The target was an RNA polymerase sigma factor of the sigma-70 family.

Target sequence: MKVKEYLHQAYRLDKRIQSDIEEMECLREMAASVSSPSWDEKVQTSRSTDAKFVRCLERIMDLERKINAEVDNLVALKEQIRCVINEVEDTDERMVLRYRYVHNFTWEQIGDELNADRTTVYRWHNAALNHVTLPENPIKI

Starting nanobody, numbered sequentially along the chain: QVQLQESGGGLVQPGGSLRLSCAASGSGGRYLVMGWYRQPPGKQREWVATINFMYREVYADSVKGRFAISRDNAKNTVYLQMNDLKPEDTAVYYCNAGAGSRSSWGQGTQVTVSS

Here is the predicted structure of the unmutated complex.
């Protein structure tokens, strides 16, 4: 596994989690619309409607378990990444890596925070990647 | 970017209870993990408890069974119910919104447990 690929995993996992949450929210809206009877309805619901509602709830539960596991993995991954970055000796290189891979800053935002132009930030980032040592058991998502 | 407002600290006798709350605001969107940290006098800040967006709770061993973390996703607010308080729980309590290493800390709220 390459260093940049390892460091970028947190961003990719964060995006996957956001997508999964959006899917879950859509499913919850569908379940709420099926289970929300009108004020004047006396319920003699069909078995087909009940089956769709139950399947929707099952999909929500499966997705909740997946999201929980993904969030646990993100927390563990960010902690491992933070420890890896802390081993980089140069302070500017460490700050670029933290802003980029832990805090998901854009290159412009990093420049603003460090009072440095784009060329300087890119130089620090490129040097920083050469100074990162992967842990013995790198987390892979 | 993320602003955190802690409240609910105070002075309490050993064995007492307090409930902390912390509202998060700003452009953060969904706060996947929210949590509580504390800084005892003269010591480094230490983790207390976290709760994820799906309401799964994790606690430090020192507070398991005595503290309960909860959250309201609609209000972006995290709570810490502290029961059976001990003098060693005396600290400034900070909340955090993120993966526990973010720089978004509020001013904290003082909790003092003394007879």
């Amino acid at each position: 596994m390459k260093v940049k690929e390892y460091l970028h995993q947190a961003y990719r996992l964060d995006k996957r989690i956001q997508s999964d949450i959006e899917e879950m929210e859509c499913l919850r809206e569908m379940a709420a619309s099926v289970s929300s009877p009108s004020w004047d309805e006396k319920v003699q619901t069909s078995r087909s409607t009940d089956a769709k509602f139950v399947r929707c709830l099952e999909r929500i539960m499966d997705l909740e378990r997946k999201i929980n596991a993904e969030v646990d993995n993100l927390v563990a991954l960010k902690e491992q990444i933070r420890c890896v970055i802390n081993e980089v000796e140069d302070t500017d290189e460490r700050m670029v890596l933290r802003y980029r891979y832990v805090h998901n800053f854009t290159w412009e935002q990093i420049g603003d925070e460090l009072n440095a132009d784009r060329t300087t930030v890119y130089r620090w980032h490129n040097a920083a990647l050469n100074h990162v040592t992967l842990p013995e058991n790198p987390i892979k998502i | 970017q993320v602003q955190l407002q802690e409240s609910g600290g105070g002075l309490v006798q050993p064995g007492g209870s307090l409930r902390l709350s912390c509202a998060a605001s700003g452009s953060g969107g969904r706060y996947l993990v929210m949590g509580w940290y504390r800084q005892p006098p003269g010591k480094q800040r230490e983790w207390v408890a976290t709760i994820n967006f799906m309401y799964r709770e994790v606690y430090a061993d020192s507070v398991k069974g005595r503290f309960a973390i909860s959250r309201d996703n609609a209000k972006n607010t995290v709570y810490l119910q502290m029961n059976d308080l001990k003098p060693e729980d005396t600290a400034v309590y900070y909340c955090n919104a993120g993966a526990g290493s973010r720089s978004s800390w509020g001013q904290g709220t003082q909790v003092t447990v003394s007879s």

Every structure and binding outcome here is a computed prediction, with no measurement behind it.

The first round paired M54T with A99Y. In the binder's CDR2, Met54 lay among the target's Met24, Glu64, Ile67 and Asn68, while Ala99 in CDR3 rested against the target's Lys78. Together the swaps were predicted to impair binding severely, and no reliable pose emerged. A short, branched threonine may not fill methionine's space, but the two swaps could not be judged apart.

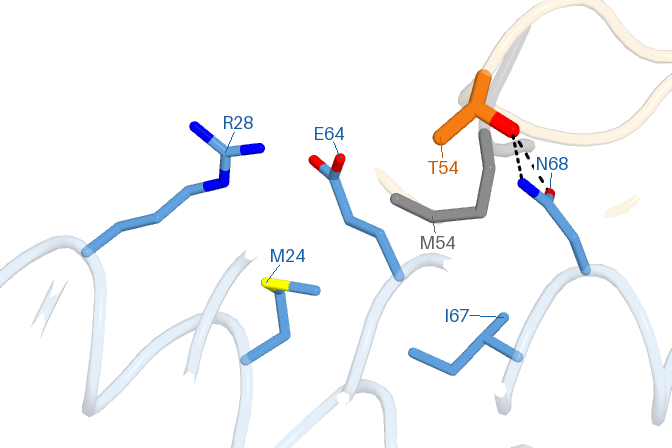
M54T near the target's Met24, Glu64, Ile67 and Asn68, with the old side chain gray, the new one orange and target residues blue. Dashes in these pictures mark polar contacts in a single prediction; the description keeps to bonds found in a majority of the models.

Next came L32R and S103G. The binder's Leu32, in CDR1, leaned on the target's Ile17, and Ser103 in CDR3 only grazed the target's His103. The computed verdict on this variant was strongly detrimental, and its placement was uncertain. A charge beside an isoleucine was a plausible culprit, although the glycine may have contributed.

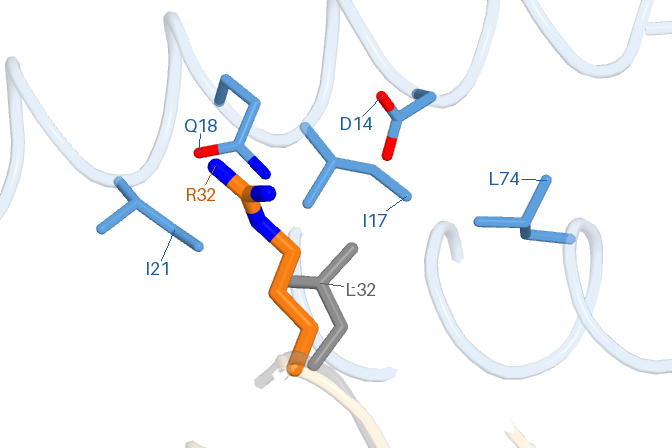
L32R, overlaid on the earlier pose, near the target's Asp14, Ile17 and Ile21.

The third round tried F53E, at a CDR2 ring that sat against the target's Ile21. Bearing this swap, the binder was predicted to bind less strongly. It found no convincing pose, presumably because a carboxylate is costly to bury against a hydrocarbon surface.

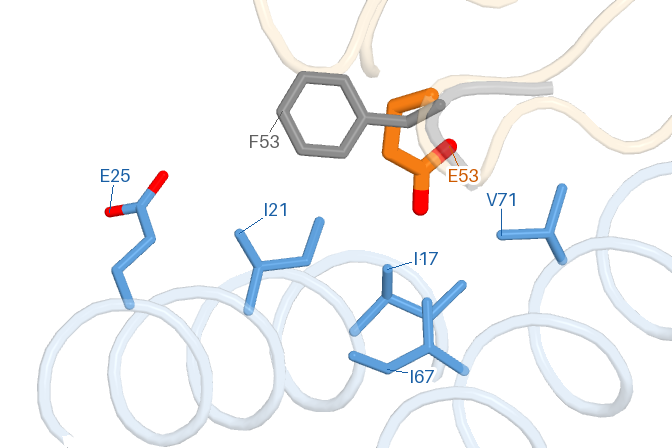
F53E, overlaid on the earlier pose, near the target's Ile21, Ile67 and Val71.

A99Y was then combined with R102Y, in CDR3 positions that touched the target's Lys78 and His103, respectively. The pair was expected to weaken binding. Tyr99 still met Lys78, but Tyr102 scarcely reached His103. Elsewhere, the binder's Arg30 lost a hydrogen bond to the target's Gln18, and Met54 left Asn68. The rings apparently added little and may have disturbed the fit.

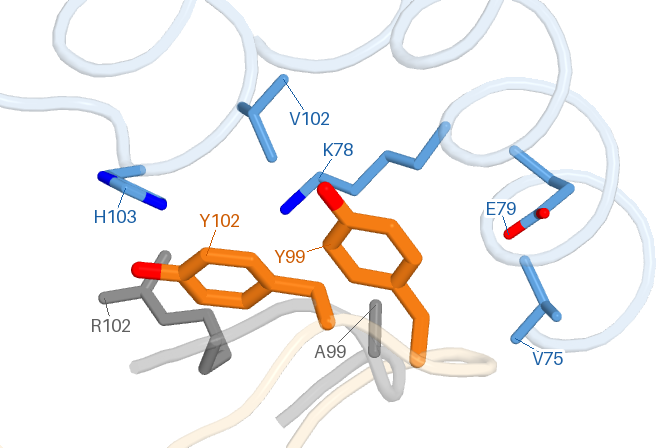
A99Y and R102Y near the target's Lys78, Val102 and His103.

Round five made M54H alone, replacing the methionine nestled by the target's Met24 and Ile67. The prediction came back heavily unfavorable, with no dependable pose. A rigid, polar ring probably could not follow this partly greasy surface as a flexible methionine could.

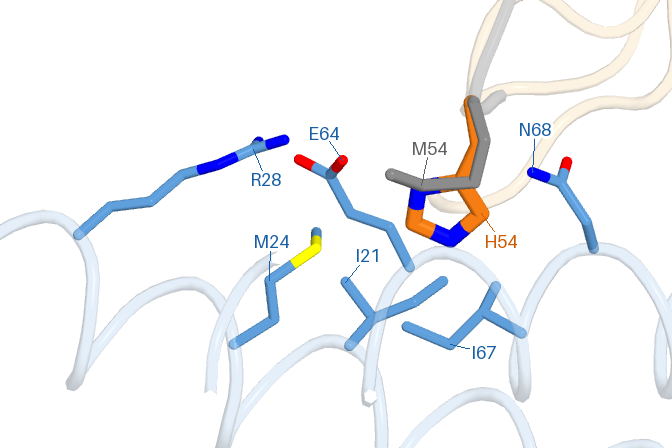
M54H, overlaid on the earlier pose, near the target's Met24, Glu64, Ile67 and Asn68.

The sixth round brought G98Y and S101G into CDR3. Gly98 had no steady partner, and Ser101 brushed the target's Arg82, Val102 and His103. With both swaps, the binder was expected to bind much more strongly, and it became the best design so far.

The pose shifted. Tyr98 lay against the target's Asp14, Leu74 and Lys78 and hydrogen-bonded to Asp14, while the Gly101 backbone bonded to the target's Asn104. The binder's Leu32, Val33 and Phe53 picked up the target's Val71, Val75 and Ile67, respectively, though Arg30 let go of Gln18. The ring may have filled a gap while the glycine let the loop settle, but this round could not divide the credit.

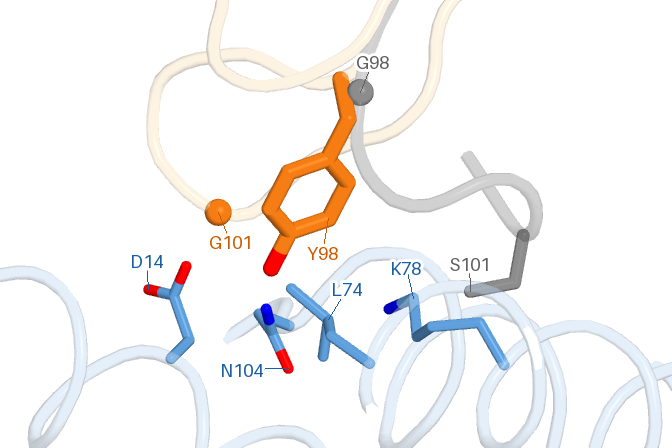
G98Y and S101G, with the old binder overlaid on the new pose, near the target's Asp14, Leu74, Lys78 and Asn104.

F53E was tried again on this new background, where the binder's Phe53 touched the target's Ile21, Met24 and Ile67. The swap was predicted to cost a great deal of affinity, and again the binder could not be placed with confidence. That hydrophobic patch seemed a poor home for an acid.

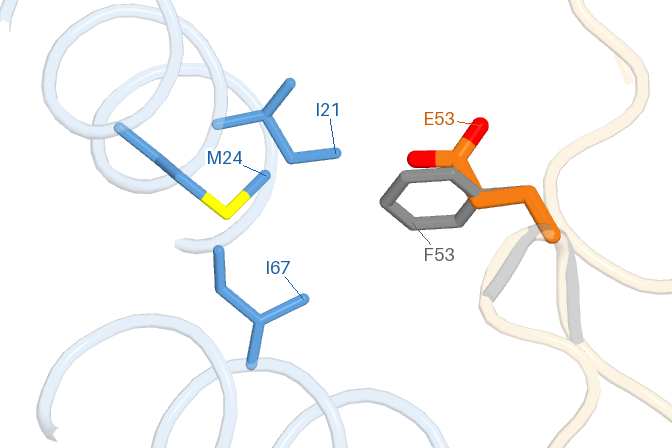
F53E, overlaid on the earlier pose, near the target's Ile21, Met24 and Ile67.

Y98N replaced the binder's ring that spanned the target's Asp14, Leu74 and Lys78. The modelled effect was sharply detrimental. Asn98 made only glancing contact with Lys78. Although the Gly101 backbone gained a hydrogen bond to that lysine, the binder's Leu32 slipped off Val71 and Arg56 fitted less closely against the target's Asp72. Asparagine was likely too small and polar for the site.

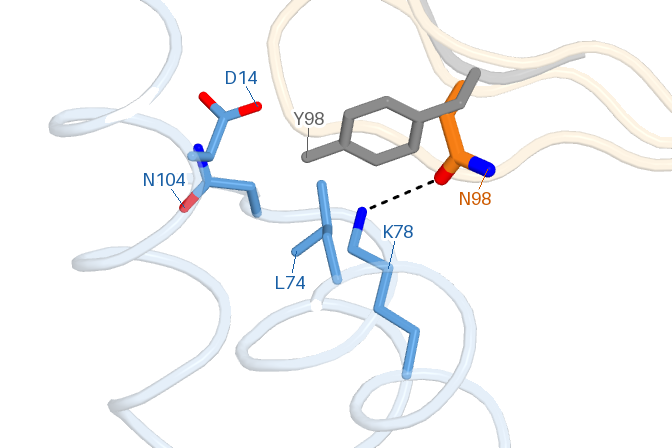
Y98N near the target's Asp14, Leu74, Lys78 and Asn104.

Round nine introduced S103E, where the binder's serine hardly met the target's His103. Carrying the glutamate, the binder was predicted to bind more strongly, and the swap joined G98Y and S101G in the best design so far.

Glu103 formed a salt bridge with the target's Arg82, lay against Arg82 and Val102, and made a backbone hydrogen bond to His103. The binder's framework Tyr37 also bonded to Arg82, and Tyr98 to Asn104. The longer, acidic side chain apparently reached a complementary charge that serine had left unused.

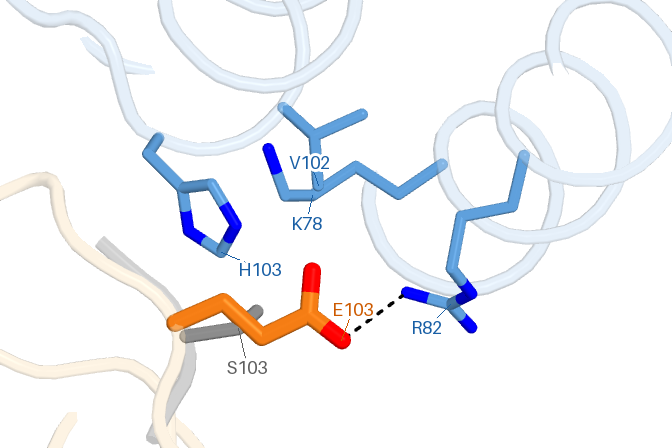
S103E near the target's Arg82, Val102 and His103.

G101S then restored the binder's original serine in place of the glycine whose backbone bonded to the target's Asn104. This was expected to impair binding. Ser101 bonded to Asn104 too and added backbone hydrogen bonds to the target's Asp14 and Lys78, but Tyr98 lost its hold on Asp14 and Leu32 left Val71. The serine seemed to compete with the tyrosine for Asp14, suggesting that glycine helped by leaving room.

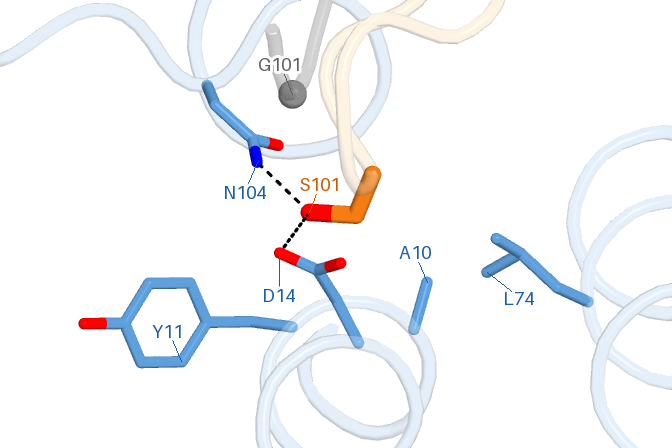
G101S near the target's Asp14, Leu74 and Asn104.

T50S trimmed a methyl group from a CDR2 residue that just skimmed the target's Val75. The computed verdict was that it hardly mattered, and the threonine stayed. Ser50 skimmed Val75 in the same way, so the methyl had probably been doing little.

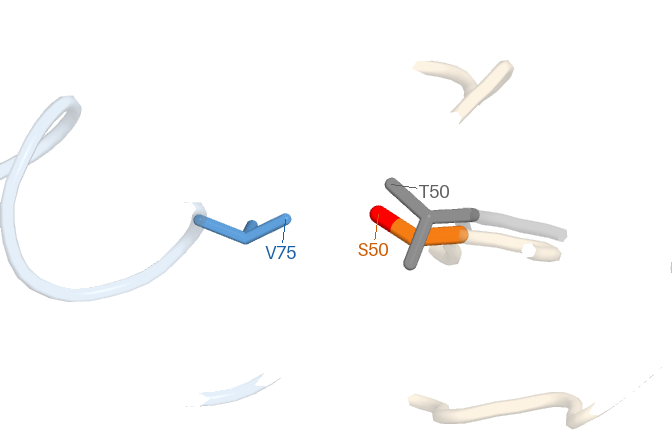
T50S beside the target's Val75.

Round twelve tested Y98L. The binder's tyrosine was by then hydrogen-bonded to the target's Asp14 and Asn104 and in contact with Leu74 and Lys78. With leucine, the binder was expected to bind about as strongly, and the swap was not adopted. Leu98 kept only the Lys78 contact, so the contacts alone did not explain the tie. Set beside the asparagine result, it suggested that nonpolar bulk mattered more here than hydrogen bonds.

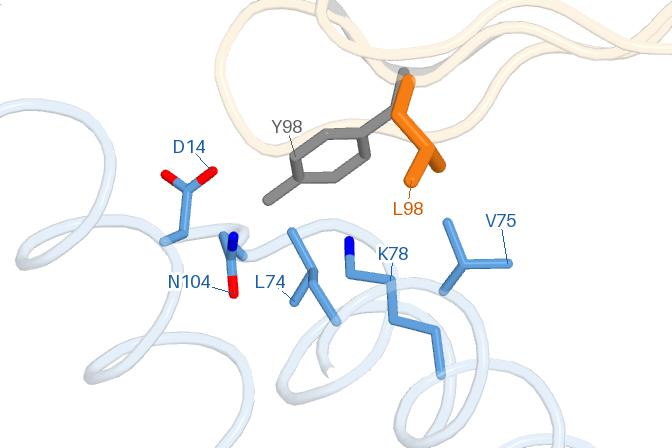
Y98L near the target's Asp14, Leu74, Lys78 and Asn104.

F53L put a smaller hydrophobe in place of the binder's ring against the target's Ile21, Met24 and Ile67. It was predicted to weaken binding. Leu53 reached only Ile21. The binder's Met54 regained Asn68, but Val33 lost Val75, Tyr37 lost Arg82 and Arg56 lost Asn68. Being greasy was apparently not enough, and the ring's breadth may have helped seat the whole binder.

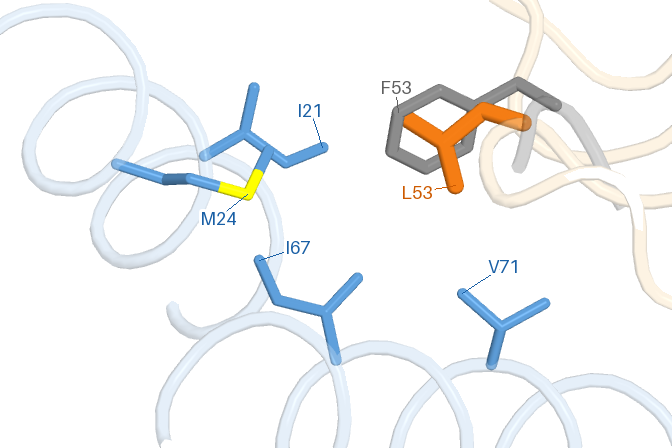
F53L near the target's Ile21, Met24 and Ile67.

N52S shortened a CDR2 side chain that hydrogen-bonded to the target's Asn68. The prediction was strongly unfavorable. Ser52 kept that bond, and the binder's Arg30 and Met54 recovered Gln18 and Asn68, yet Leu32 left Val71, Phe53 left Ile67 and Tyr37 left Arg82. Perhaps bonding through a shorter side chain pulled the binder out of register, though the size of the loss was hard to explain.

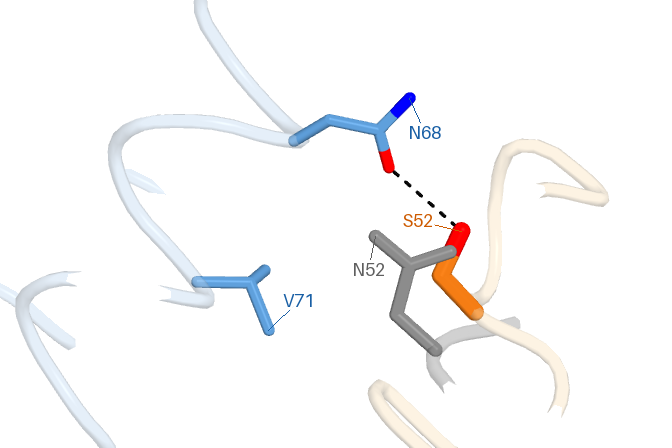
N52S near the target's Asn68 and Val71.

R56N removed a CDR2 arginine that lay along the target's Asn68 and Asp72 and formed a salt bridge with the latter. With this swap, the binder was predicted to bind far less strongly. Asn56 hydrogen-bonded to Asp72, but the Leu32 contact with Val71 and the Tyr37 bond to Arg82 disappeared. A neutral amide seemingly could not replace arginine's charge and reach.

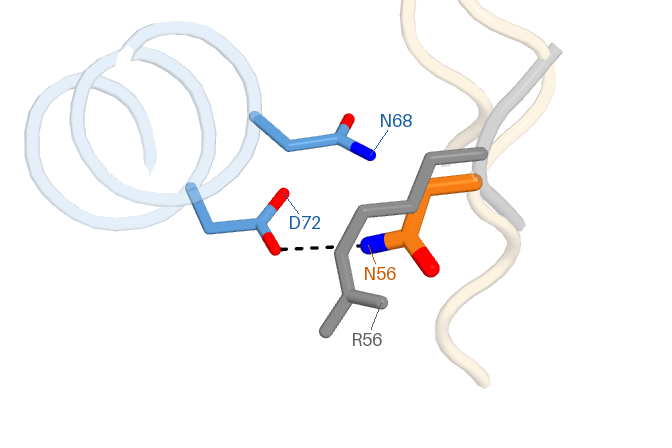
R56N near the target's Asn68 and Asp72.

F53I and Y98Q together replaced the binder's rings at the target's Ile21, Met24 and Ile67 patch and its Asp14, Leu74 and Lys78 site. The combination was expected to impair binding. Ile53 held only Ile21, and Gln98 merely brushed Leu74 and Lys78. The binder's Arg30 gained the target's Gln18 and a salt bridge to Glu22, but the contacts with Val71, Val75 and Arg82 made by Leu32, Val33 and Tyr37 were lost. Either swap could have been responsible, since both gave up nonpolar surface.

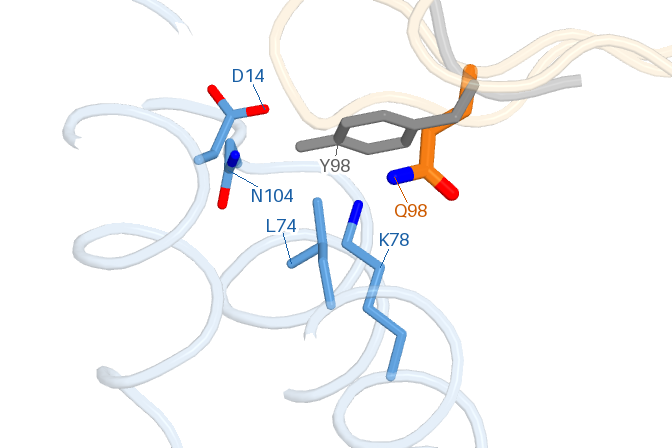
Y98Q near the target's Asp14, Leu74, Lys78 and Asn104.

Round seventeen made R30I in CDR1, where the arginine lay across the target's Ile21 and paired with Glu25. The computed verdict was detrimental. Ile30 had no salt bridge and only grazed Ile21, and although Met54 regained Asn68, Tyr37 lost Arg82. Arginine had probably suited this spot by offering both a long aliphatic stem and a charged tip.

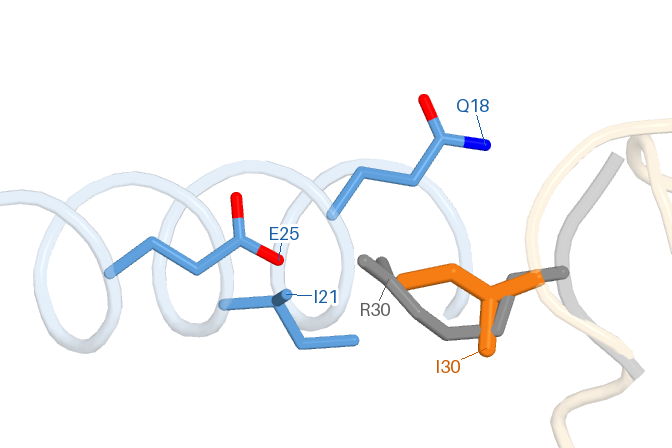
R30I near the target's Gln18, Ile21 and Glu25.

The best design overall was the one from round nine, carrying G98Y, S101G and S103E. It had a confidently modelled interface and was predicted to bind far better than the starting nanobody.

Final sequence: QVQLQESGGGLVQPGGSLRLSCAASGSGGRYLVMGWYRQPPGKQREWVATINFMYREVYADSVKGRFAISRDNAKNTVYLQMNDLKPEDTAVYYCNAYAGGRESWGQGTQVTVSS

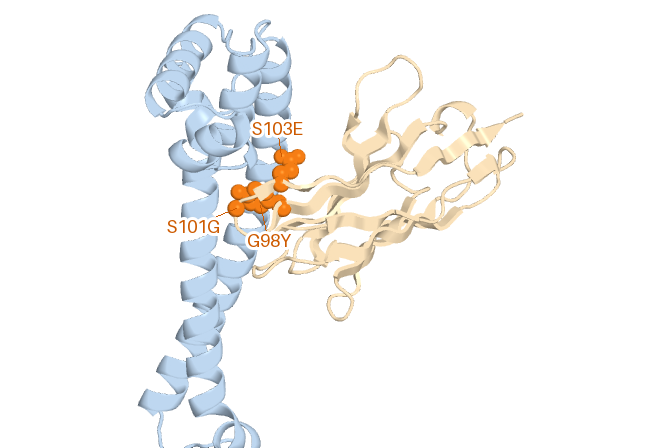
The final complex, with the target pale blue, the binder pale orange and the side chains that differ from the start as orange spheres.

For this target, the predictions favored hydrophobic cover of its helices, flanked by matched charges. On the binder, that meant a broad aromatic ring at 53 over the target's Ile21, Met24 and Ile67, a flexible methionine beside it at 54, and tyrosine or leucine at 98 against the target's Lys78. The binder's Leu32 and Val33 extended the cover to Ile17, Val71 and Val75, although neither was tested alone.

Around that core, the predictions favored the binder's Arg30 opposite the target's Glu25, Arg56 opposite Asp72 and Glu103 opposite Arg82, with Asn52 bonded to Asn68 and a glycine at 101 to leave the loop room. Position 50 tolerated serine as well as threonine. They argued against an acid or a smaller hydrophobe at 53, histidine at 54, a small polar residue at 98, and shortening the side chains at 30, 52 or 56, even where a hydrogen bond survived.